Side-chain swaps in an antibody Fv against a Clostridium protein

Our target was ABC-three component system middle component 6, from Clostridium, or possibly one domain of it: MILPSKHVKLSESLIGLGAFIIELLNNEPMSLEDSWERFNKEYIDTEIIRKKHNIDTYIDAIMLLYMVGAIEINDKEELICI

The starting antibody Fv, numbered sequentially along each chain, was: VH: EVQLQESGPSLVKPSQTLSLTCSVTGDSVSSNGFSWIRKFPGNKLEYMGYISFLGYTYYHPSLKSRISITRDTSKNQYYLQLNSVTTEDTATYYCARKKGEYWGQGTSVTVSS VL: DIVLTQSPATLSVTPGDSVSLSCRASQSVGYYLHWYQQKSHESPRLLIKYASQLESGIPSRFSGSGSGTDFTLSINSVETEDFGMYFCQQTDDYPYTFGGGTKLEIK

Structure prediction before any mutation:
């Protein structure tokens, strides 16, 4: 679900998920794999985000961020915030 | 330049609520996450909790029953409430950007009868 | 909780000496270990983030190394302004924790 709706919370939408990914990458560049691990430690394990996301949903959020120009990939294949 | 400034009472009686304010300039409480950290007598530091740029909070498990971190984006401030304080809550309280990237000056709080 | 043990507790040196401060974690924290300086009557200042990344504005005589459980903060040619407390912090796993500190003092 790209946008929040009546039955989809912001933290469960791709837009909300993308916002948390931006916060994460603003701390350090990371590979996709490292960013997924860190996302779970920072937001899921802490219960900041209560719904677990699978890797496919996470990748969809990454792709959304890339398509809108919010992130890039550097020469080390790390995700970086623009 | 980012500046963080703590304010609030320096003396609180046991069983009362400690309320502190962090005023943020040079950054926005809606663009970054922010923390409360305290330093006890004897140089022990404790990470108390965090408020994300979306307003979600994390609290240290030992404080979870009596801590609240909130914010007011229109004033660019965030707040600490610590209920039912005891003398063991005597410490210097710091606000900090992210997890400790930049710290305020700190405010000394004594809990005493 | 992850316990960070800093050693030595106190390190007495003369300006110009090079020193190393140790931080050991009770379990691996990867590279999520940060170093802070706190001078008397001041707030902590971030020196090194992510084990080895020098924070902007920090003199290059400071460096960090290590990963996993064993970390070192090095100061090449200590200056008089460097005396004070040094803390490590882990941000790998909640609750985030700090070490007990190392006091760097003039001999």
């Amino acid at each position: 679900m790209i946008l929040p709706s009546k039955h989809v919370k912001l933290s469960e939408s791709l837009i909300g998920l993308g916002a948390f990914i931006i916060e994460l990458l603003n701390n350090e560049p990371m590979s996709l794999e490292d960013s997924w691990e860190r996302f779970n430690k920072e937001y899921i394990d802490t219960e900041i985000i209560r719904k677990k996301h699978n890797i496919d949903t996470y990748i969809d959020a990454i792709m959304l961020l890339y398509m809108v120009g919010a992130i890039e990939i550097n020469d080390k294949e790390e995700l970086i915030c623009i | 330049e980012v500046q963080l400034q703590e304010s609030g009472p320096s003396l609180v009686k046991p069983s009362q609520t400690l309320s502190l304010t962090c005023s943020v300039t040079g950054d926005s409480v809606s663009s970054n996450g922010f923390s409360w950290i305290r330093k006890f007598p004897g140089n022990k530091l404790e990470y108390m909790g965090y408020i994300s740029f979306l307003g979600y909070t994390y609290y240290h498990p030992s404080l979870k029953s009596r801590i609240s971190i909130t914010r007011d984006t229109s004033k660019n401030q965030y707040y600490l409430q610590l209920n039912s304080v005891t003398t063991e809550d005597t410490a210097t309280y710091y606000c900090a950007r992210k997890k400790g990237e930049y710290w305020g000056q700190g405010t000394s709080v004594t809990v005493s009868s | 909780d992850i316990v960070l043990t800093q050693s030595p507790a106190t390190l007495s040196v003369t300006p110009g000496d090079s020193v190393s401060l140790s931080c050991r974690a009770s379990q691996s924290v990867g590279y999520y270990l940060h170093w802070y300086q706190q001078k008397s009557h001041e707030s902590p200042r971030l020196l090194i983030k992510y084990a080895s990344q020098l924070e902007s504005g920090i003199p290059s005589r400071f460096s960090g190394s290590g990963s996993g459980t064993d970390f070192t903060l090095s100061i090449n040619s200590v200056e008089t302004e460097d005396f004070g407390m040094y803390f490590c912090q882990q941000t790998d796993d909640y609750p985030y924790t700090f070490g007990g500190g190392t006091k760097l003092e003039i001999k």

The structures and outcomes I describe all came from computation, so take them as plausible predictions that no experiment has checked.

We began with light-chain Y32F, and recognition of the target was predicted to deteriorate sharply. Tyr32, in CDR-L1, had hydrogen-bonded to the target's Glu28 while lying against both Glu28 and Arg38. Phenylalanine keeps the ring and gives up only the hydroxyl, yet this mutant could not be placed reliably on the target. That left no new contacts to inspect, but it suggested that the hydroxyl mattered. We kept tyrosine.

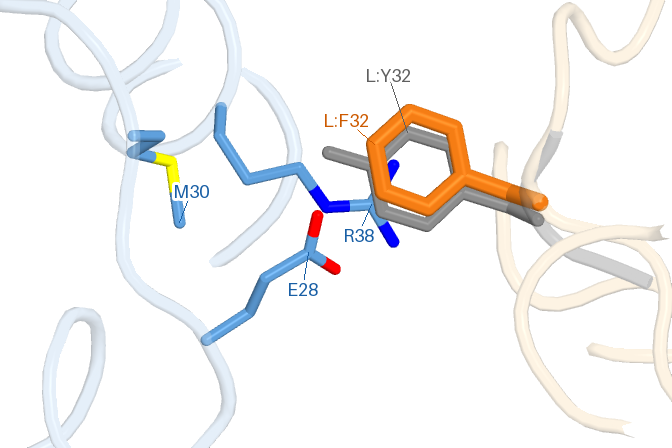
Light-chain Y32F near the target's Glu28, Met30 and Arg38, with the old side chain gray, the new one orange and target residues blue. In every panel, a dashed line is a polar contact in that particular model; the text goes by what most predictions agree on, which may be fewer bonds.

The heavy-chain F53Q mutant probably bound about as well as the starting design. Phe53, in CDR-H2, had rested on Ala19 and Glu23 in a target helix, with a backbone hydrogen bond to Glu23. Glutamine kept the Glu23 contacts, left Ala19 and hydrogen-bonded to the target's Asn26. Neighboring residues gained hydrogen bonds, while heavy-chain Tyr50 and light-chain Tyr31 lost theirs. The changes seemed to cancel, and Phe53 stayed.

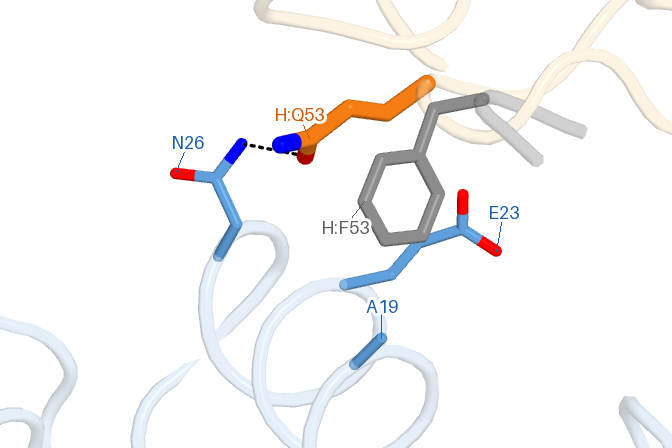
Heavy-chain F53Q with the target's Ala19, Glu23 and Asn26.

The binder with heavy-chain N32Q roughly matched the best design so far in the model. Asn32, in CDR-H1, only grazed the target's Asn26, and the longer amide did no more. We left this swap behind.

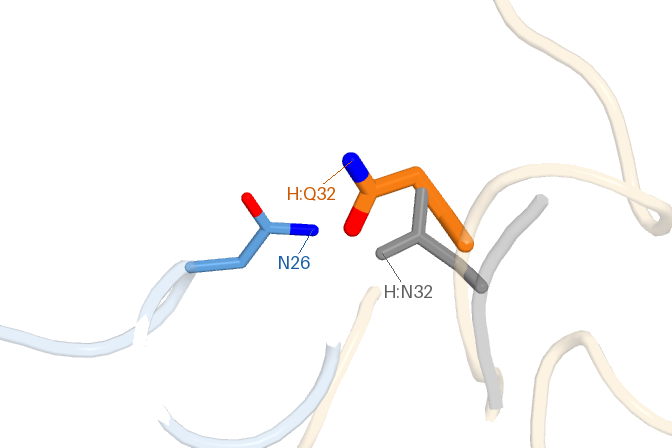
Heavy-chain N32Q beside the target's Asn26.

Let's talk about light-chain Y31K and Y96R, made together. They were predicted to help binding. In CDR-L1, Tyr31 had touched and hydrogen-bonded to the target's Glu28, and lysine replaced that with a salt bridge. In CDR-L3, Tyr96 had hydrogen-bonded to the target's Glu42, which arginine only brushed. The salt bridge to Glu42 passed from heavy-chain Lys99 to Lys98, and heavy-chain Tyr50 let go of the target's Glu23. Positive charge plausibly suited these glutamates, though this mutant could not separate the swaps. Both went into the new best design so far.

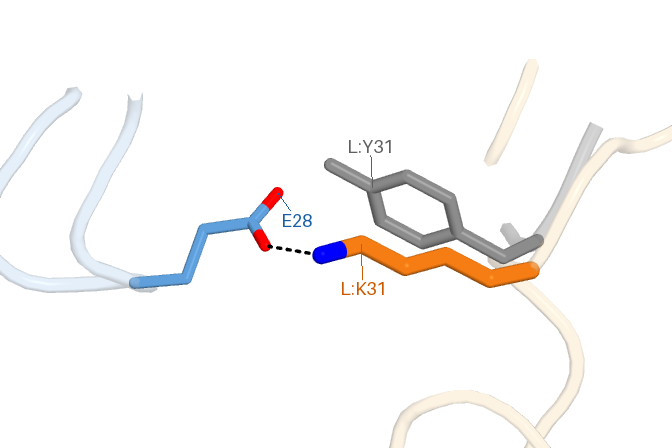
Light-chain Y31K with the target's Glu28.

Next came heavy-chain K98N with light-chain D92T, and the result was a looser predicted binder than the best design so far. Asparagine at 98, in CDR-H3, gave up the salt bridge to the target's Glu42. Asp92, in CDR-L3, had paired with the target's Arg38 and Lys41; threonine kept the backbone bond to Arg38 but offered Lys41 just a hydrogen bond. Light-chain Asp93 stepped in to pair with Lys41, apparently without making up the loss. Both swaps removed a complementary charge, so either could have been responsible, and neither was kept.

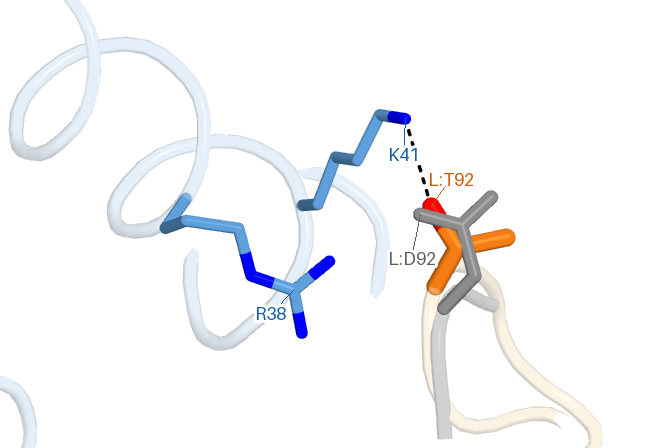
Light-chain D92T with the target's Arg38 and Lys41.

Following heavy-chain F53S, the target was expected to be bound better than by the best design so far. Serine gave up the ring's packing on the target's Ala19 and Glu23, kept the backbone bond to Glu23, and added a side-chain hydrogen bond to it. Since glutamine had brought no gain, polarity alone seemed insufficient. My reading is that the short hydroxyl side chain was well placed for this carboxylate. Ser53 was carried forward.

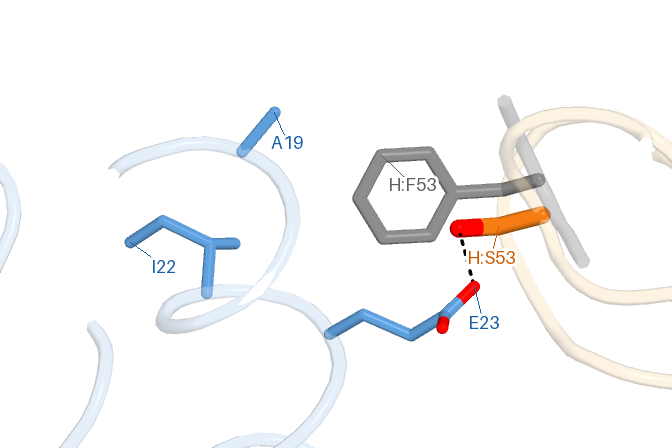
Heavy-chain F53S with the target's Ala19, Ile22 and Glu23.

When heavy-chain Y58Q and light-chain Y32Q were made, predicted recognition deteriorated greatly. Tyr58, in CDR-H2, had leaned on Thr46 in a target loop, and glutamine hardly reached Thr46 or Ile48. Gln32 still hydrogen-bonded to the target's Glu28 and touched Arg38, but no longer lay against Glu28. Light-chain Lys31 also lost its salt bridge, and light-chain Tyr94 lost its hold on the target's Glu42. The rings may have supported their neighbors, though their shares were unclear. Both tyrosines stayed.

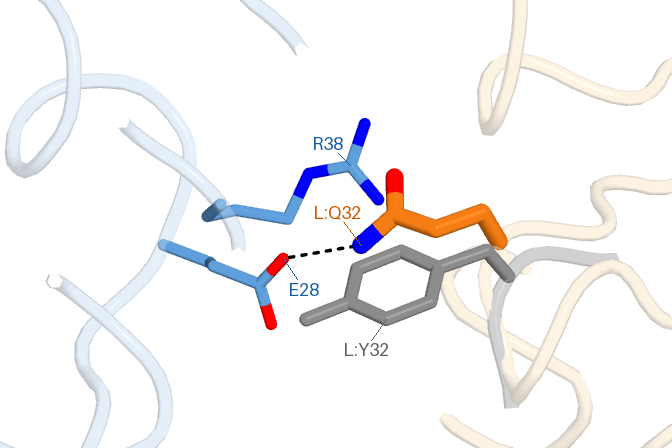
Light-chain Y32Q with the target's Glu28 and Arg38.

The light-chain Y94R mutant probably bound the target far worse. Tyr94, in CDR-L3, had hydrogen-bonded to the target's Glu42 and nestled against Glu42 and Thr46. Arginine made a salt bridge to Glu42 and still touched Thr46, and light-chain Asp92 and Asp93 gained contacts with the target's Lys41. On paper that looks attractive. But the packing on Glu42 went, as did heavy-chain Tyr58's contact with Thr46. I infer that the ring's shape was worth more here than another charge. We dropped the swap.

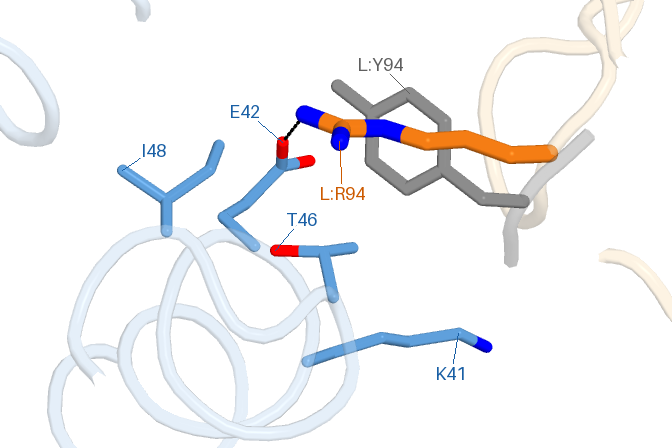
Light-chain Y94R with the target's Lys41, Glu42, Thr46 and Ile48.

The binder with heavy-chain S52G was computed to outbind the best design so far. Ser52, in CDR-H2, had been hydrogen-bonding to the target's Glu23, and glycine scarcely touched it, so the contacts did not explain the gain. Perhaps glycine's backbone freedom let the loop settle more comfortably, but that is a guess. Gly52 was carried forward.

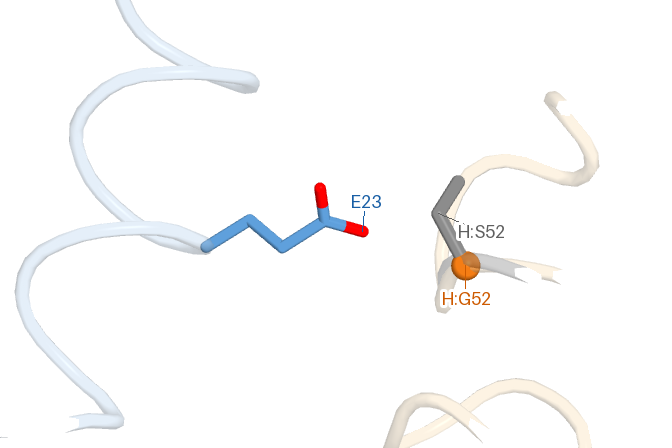
Heavy-chain S52G beside the target's Glu23.

Now consider light-chain R96Y, which restored the original residue. It hurt predicted binding. Tyrosine regained the hydrogen bond to the target's Glu42, which arginine had only skimmed. Meanwhile heavy-chain Tyr50 and Lys98 lost their bonds to Glu42, heavy-chain Lys99 left the backbone of the target's Asn26 to pair with Glu42, and heavy-chain Asn32 picked up Asn26. This mutant isolated position 96 and showed that arginine was preferred in this setting, perhaps for how it arranged its neighbors. Arg96 stayed.

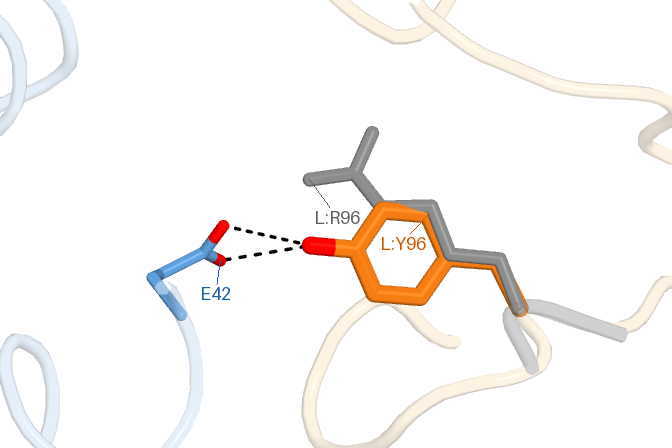
Light-chain R96Y with the target's Glu42.

We then evaluated light-chain Y94I, and the model gave a looser binder than the best design so far. Isoleucine kept the contact with the target's Thr46 but lost both the hydrogen bond and the packing at Glu42, and heavy-chain Tyr50 lost its bond to Glu42 too. With neither charge nor an aliphatic side chain standing in for tyrosine, this position seemed to want a ring with a polar tip. Tyr94 remained.

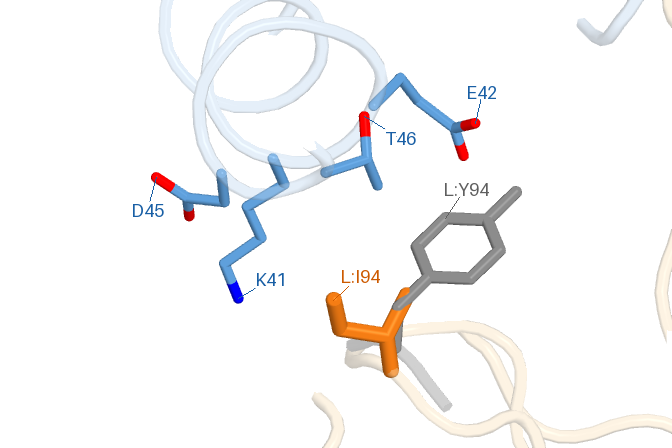
Light-chain Y94I with the target's Lys41, Glu42, Asp45 and Thr46.

After heavy-chain Y50D and Y56L, both in CDR-H2, the target was expected to be bound worse. Asp50 lost tyrosine's hydrogen bond to the target's Glu42 and brought negative charge toward an acidic patch, although light-chain Arg96 now formed a salt bridge there. Leu56 covered the target's Phe20 and Ile48, as tyrosine had. The contacts pointed toward position 50, but a poorer leucine fit could not be excluded. Neither swap was kept.

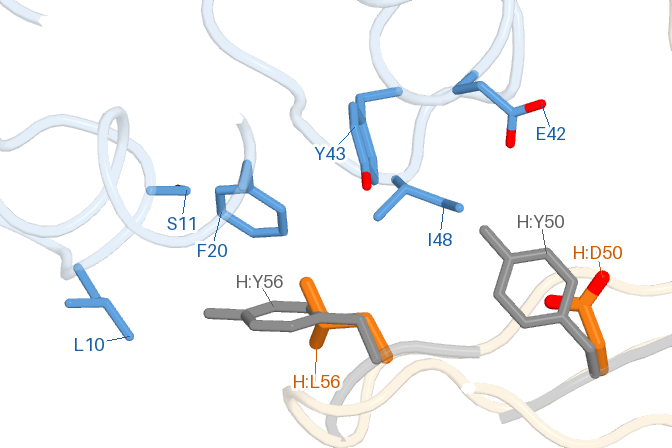
Heavy-chain Y56L and Y50D with target residues including Phe20, Glu42, Tyr43 and Ile48.

With heavy-chain N32D and G33S, predicted recognition continued essentially unaltered. Neither CDR-H1 position had a lasting target contact beforehand. Asp32 still had none, Ser33 just brushed the target's Glu23, and heavy-chain Lys99 lost its bond to the backbone of the target's Asn26. These peripheral swaps were not adopted.

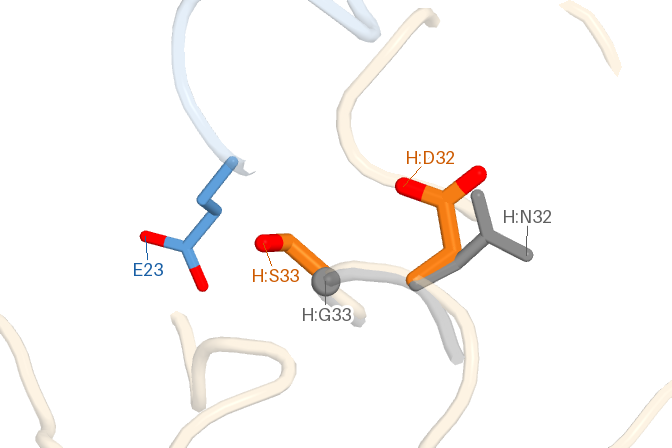
Heavy-chain G33S and N32D near the target's Glu23.

The mutant combining heavy-chain S53L and light-chain Y32W probably bound much worse. Leucine traded serine's side-chain hydrogen bond to the target's Glu23 for packing. Tryptophan stayed against the target's Arg38 but lost Glu28, as did light-chain Lys31, and light-chain Asp92 came close to the like-charged target Glu37. New hydrogen bonds from heavy-chain Ser31 and light-chain Tyr50 evidently did not compensate. Each swap removed a hydroxyl facing a glutamate, so both were suspects, and both were discarded.

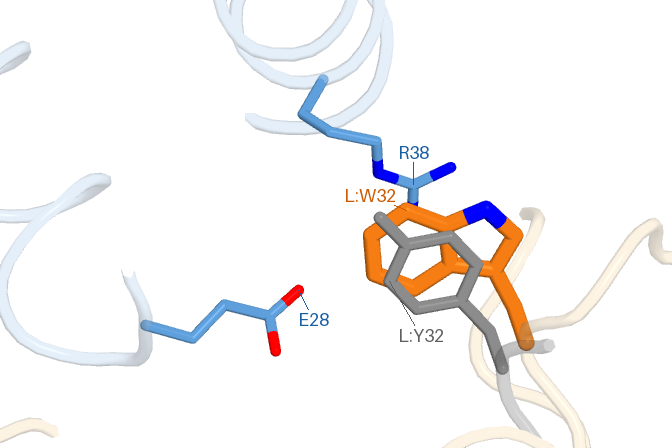
Light-chain Y32W with the target's Glu28 and Arg38.

The binder with light-chain Y32Q alone was predicted to underperform the best design so far. As before, glutamine kept the hydrogen bond to the target's Glu28 and the contact with Arg38, while the packing on Glu28 and light-chain Lys31's salt bridge disappeared. Phenylalanine had offered a ring without a donor, and glutamine a donor without a ring; tryptophan had both, but in a different geometry. Tyrosine's particular combination seemed to be what fitted, and we kept it.

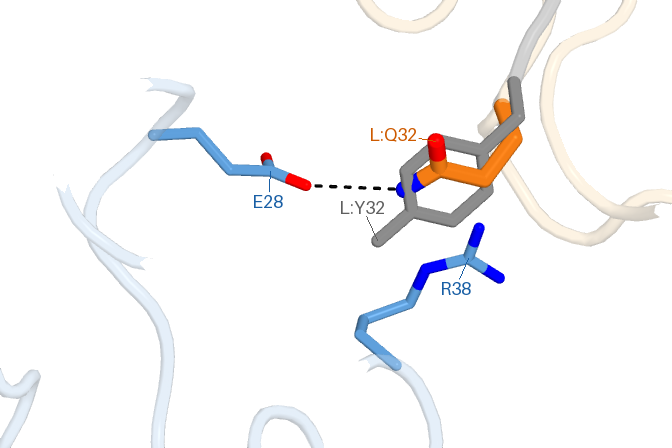
Light-chain Y32Q, made alone, with the target's Glu28 and Arg38.

Let's turn to heavy-chain Y56F. It made little difference to predicted binding. Phenylalanine lay against the target's Phe20 and Ile48 just as tyrosine had, suggesting that this hydrophobic patch had little use for the hydroxyl. With nothing gained, Tyr56 stayed.

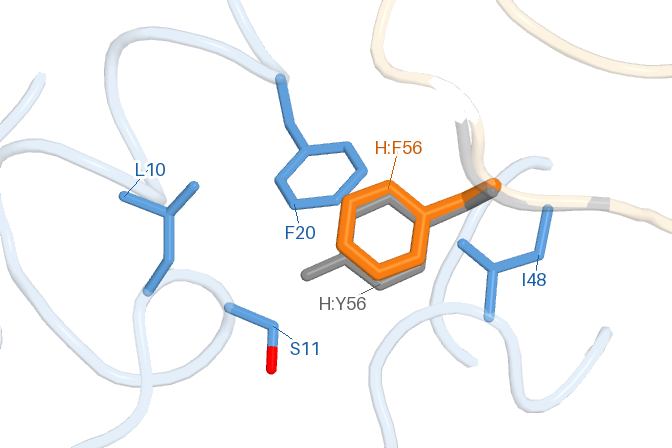
Heavy-chain Y56F with the target's Leu10, Ser11, Phe20 and Ile48.

We evaluated light-chain Q53T, and the modelled binder was about as tight as the best design so far. Neither glutamine nor threonine at this CDR-L2 position held any contact with the target, which presumably explains the indifference. The swap was not kept.

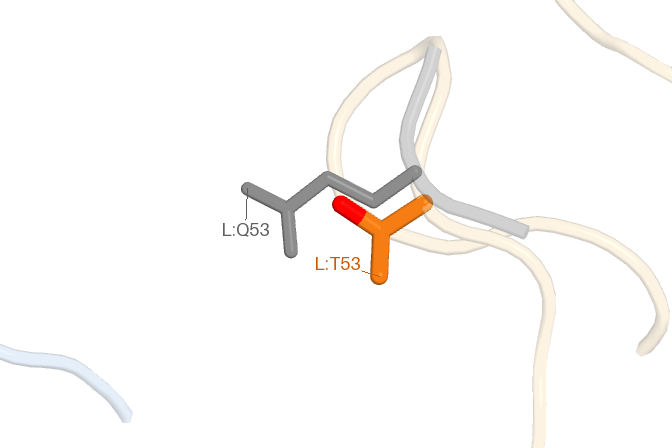
Light-chain Q53T, with no target residue near enough to draw.

The best design overall therefore carried heavy-chain S52G and F53S with light-chain Y31K and Y96R. It was predicted to bind far better than the starting design, and its interface was modelled with confidence. Its sequence was: VH: EVQLQESGPSLVKPSQTLSLTCSVTGDSVSSNGFSWIRKFPGNKLEYMGYIGSLGYTYYHPSLKSRISITRDTSKNQYYLQLNSVTTEDTATYYCARKKGEYWGQGTSVTVSS VL: DIVLTQSPATLSVTPGDSVSLSCRASQSVGKYLHWYQQKSHESPRLLIKYASQLESGIPSRFSGSGSGTDFTLSINSVETEDFGMYFCQQTDDYPRTFGGGTKLEIK

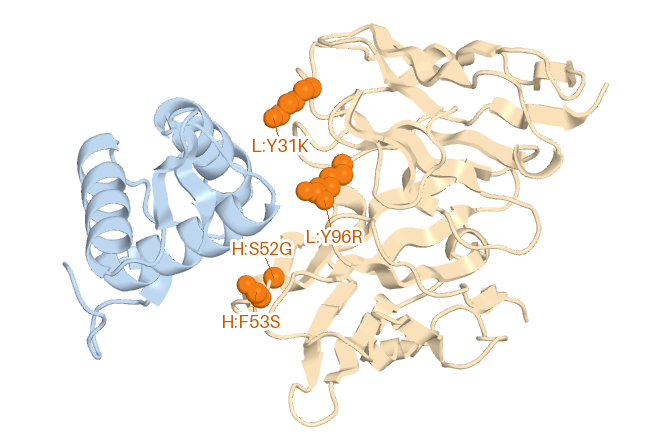
The whole final complex, with the target pale blue, the binder pale orange and the side chains that differ from the start as orange spheres.

So what did this target want? The predictions favored carefully placed partners for its glutamates. At Glu28, that meant tyrosine at light-chain 32, which also lay against the target's Arg38, accompanied by light-chain Lys31 and Tyr50. At Glu42, it meant light-chain Tyr94, heavy-chain Tyr50 and heavy-chain Lys98, with light-chain Arg96 nearby. At Glu23, it meant a small hydroxyl side chain at heavy-chain 53, with glycine before it.

The rest of the favored interface set acidic light-chain Asp92 against the target's Arg38 and Lys41, and heavy-chain Lys99 against its Asn26 and Asn27. Heavy-chain Leu54, an aromatic ring at 56 and Tyr58 covered the target's Ala19, Phe20, Ile48 and Thr46, although some of these positions were never tested alone.

Above all, the predictions argued against replacing light-chain Tyr32 or Tyr94, even when the substitute kept a hydrogen bond or added a salt bridge. They also disfavored removing the charges at heavy-chain 98 and light-chain 92 together, and they offered nothing for the swaps tried at the fringe of the site.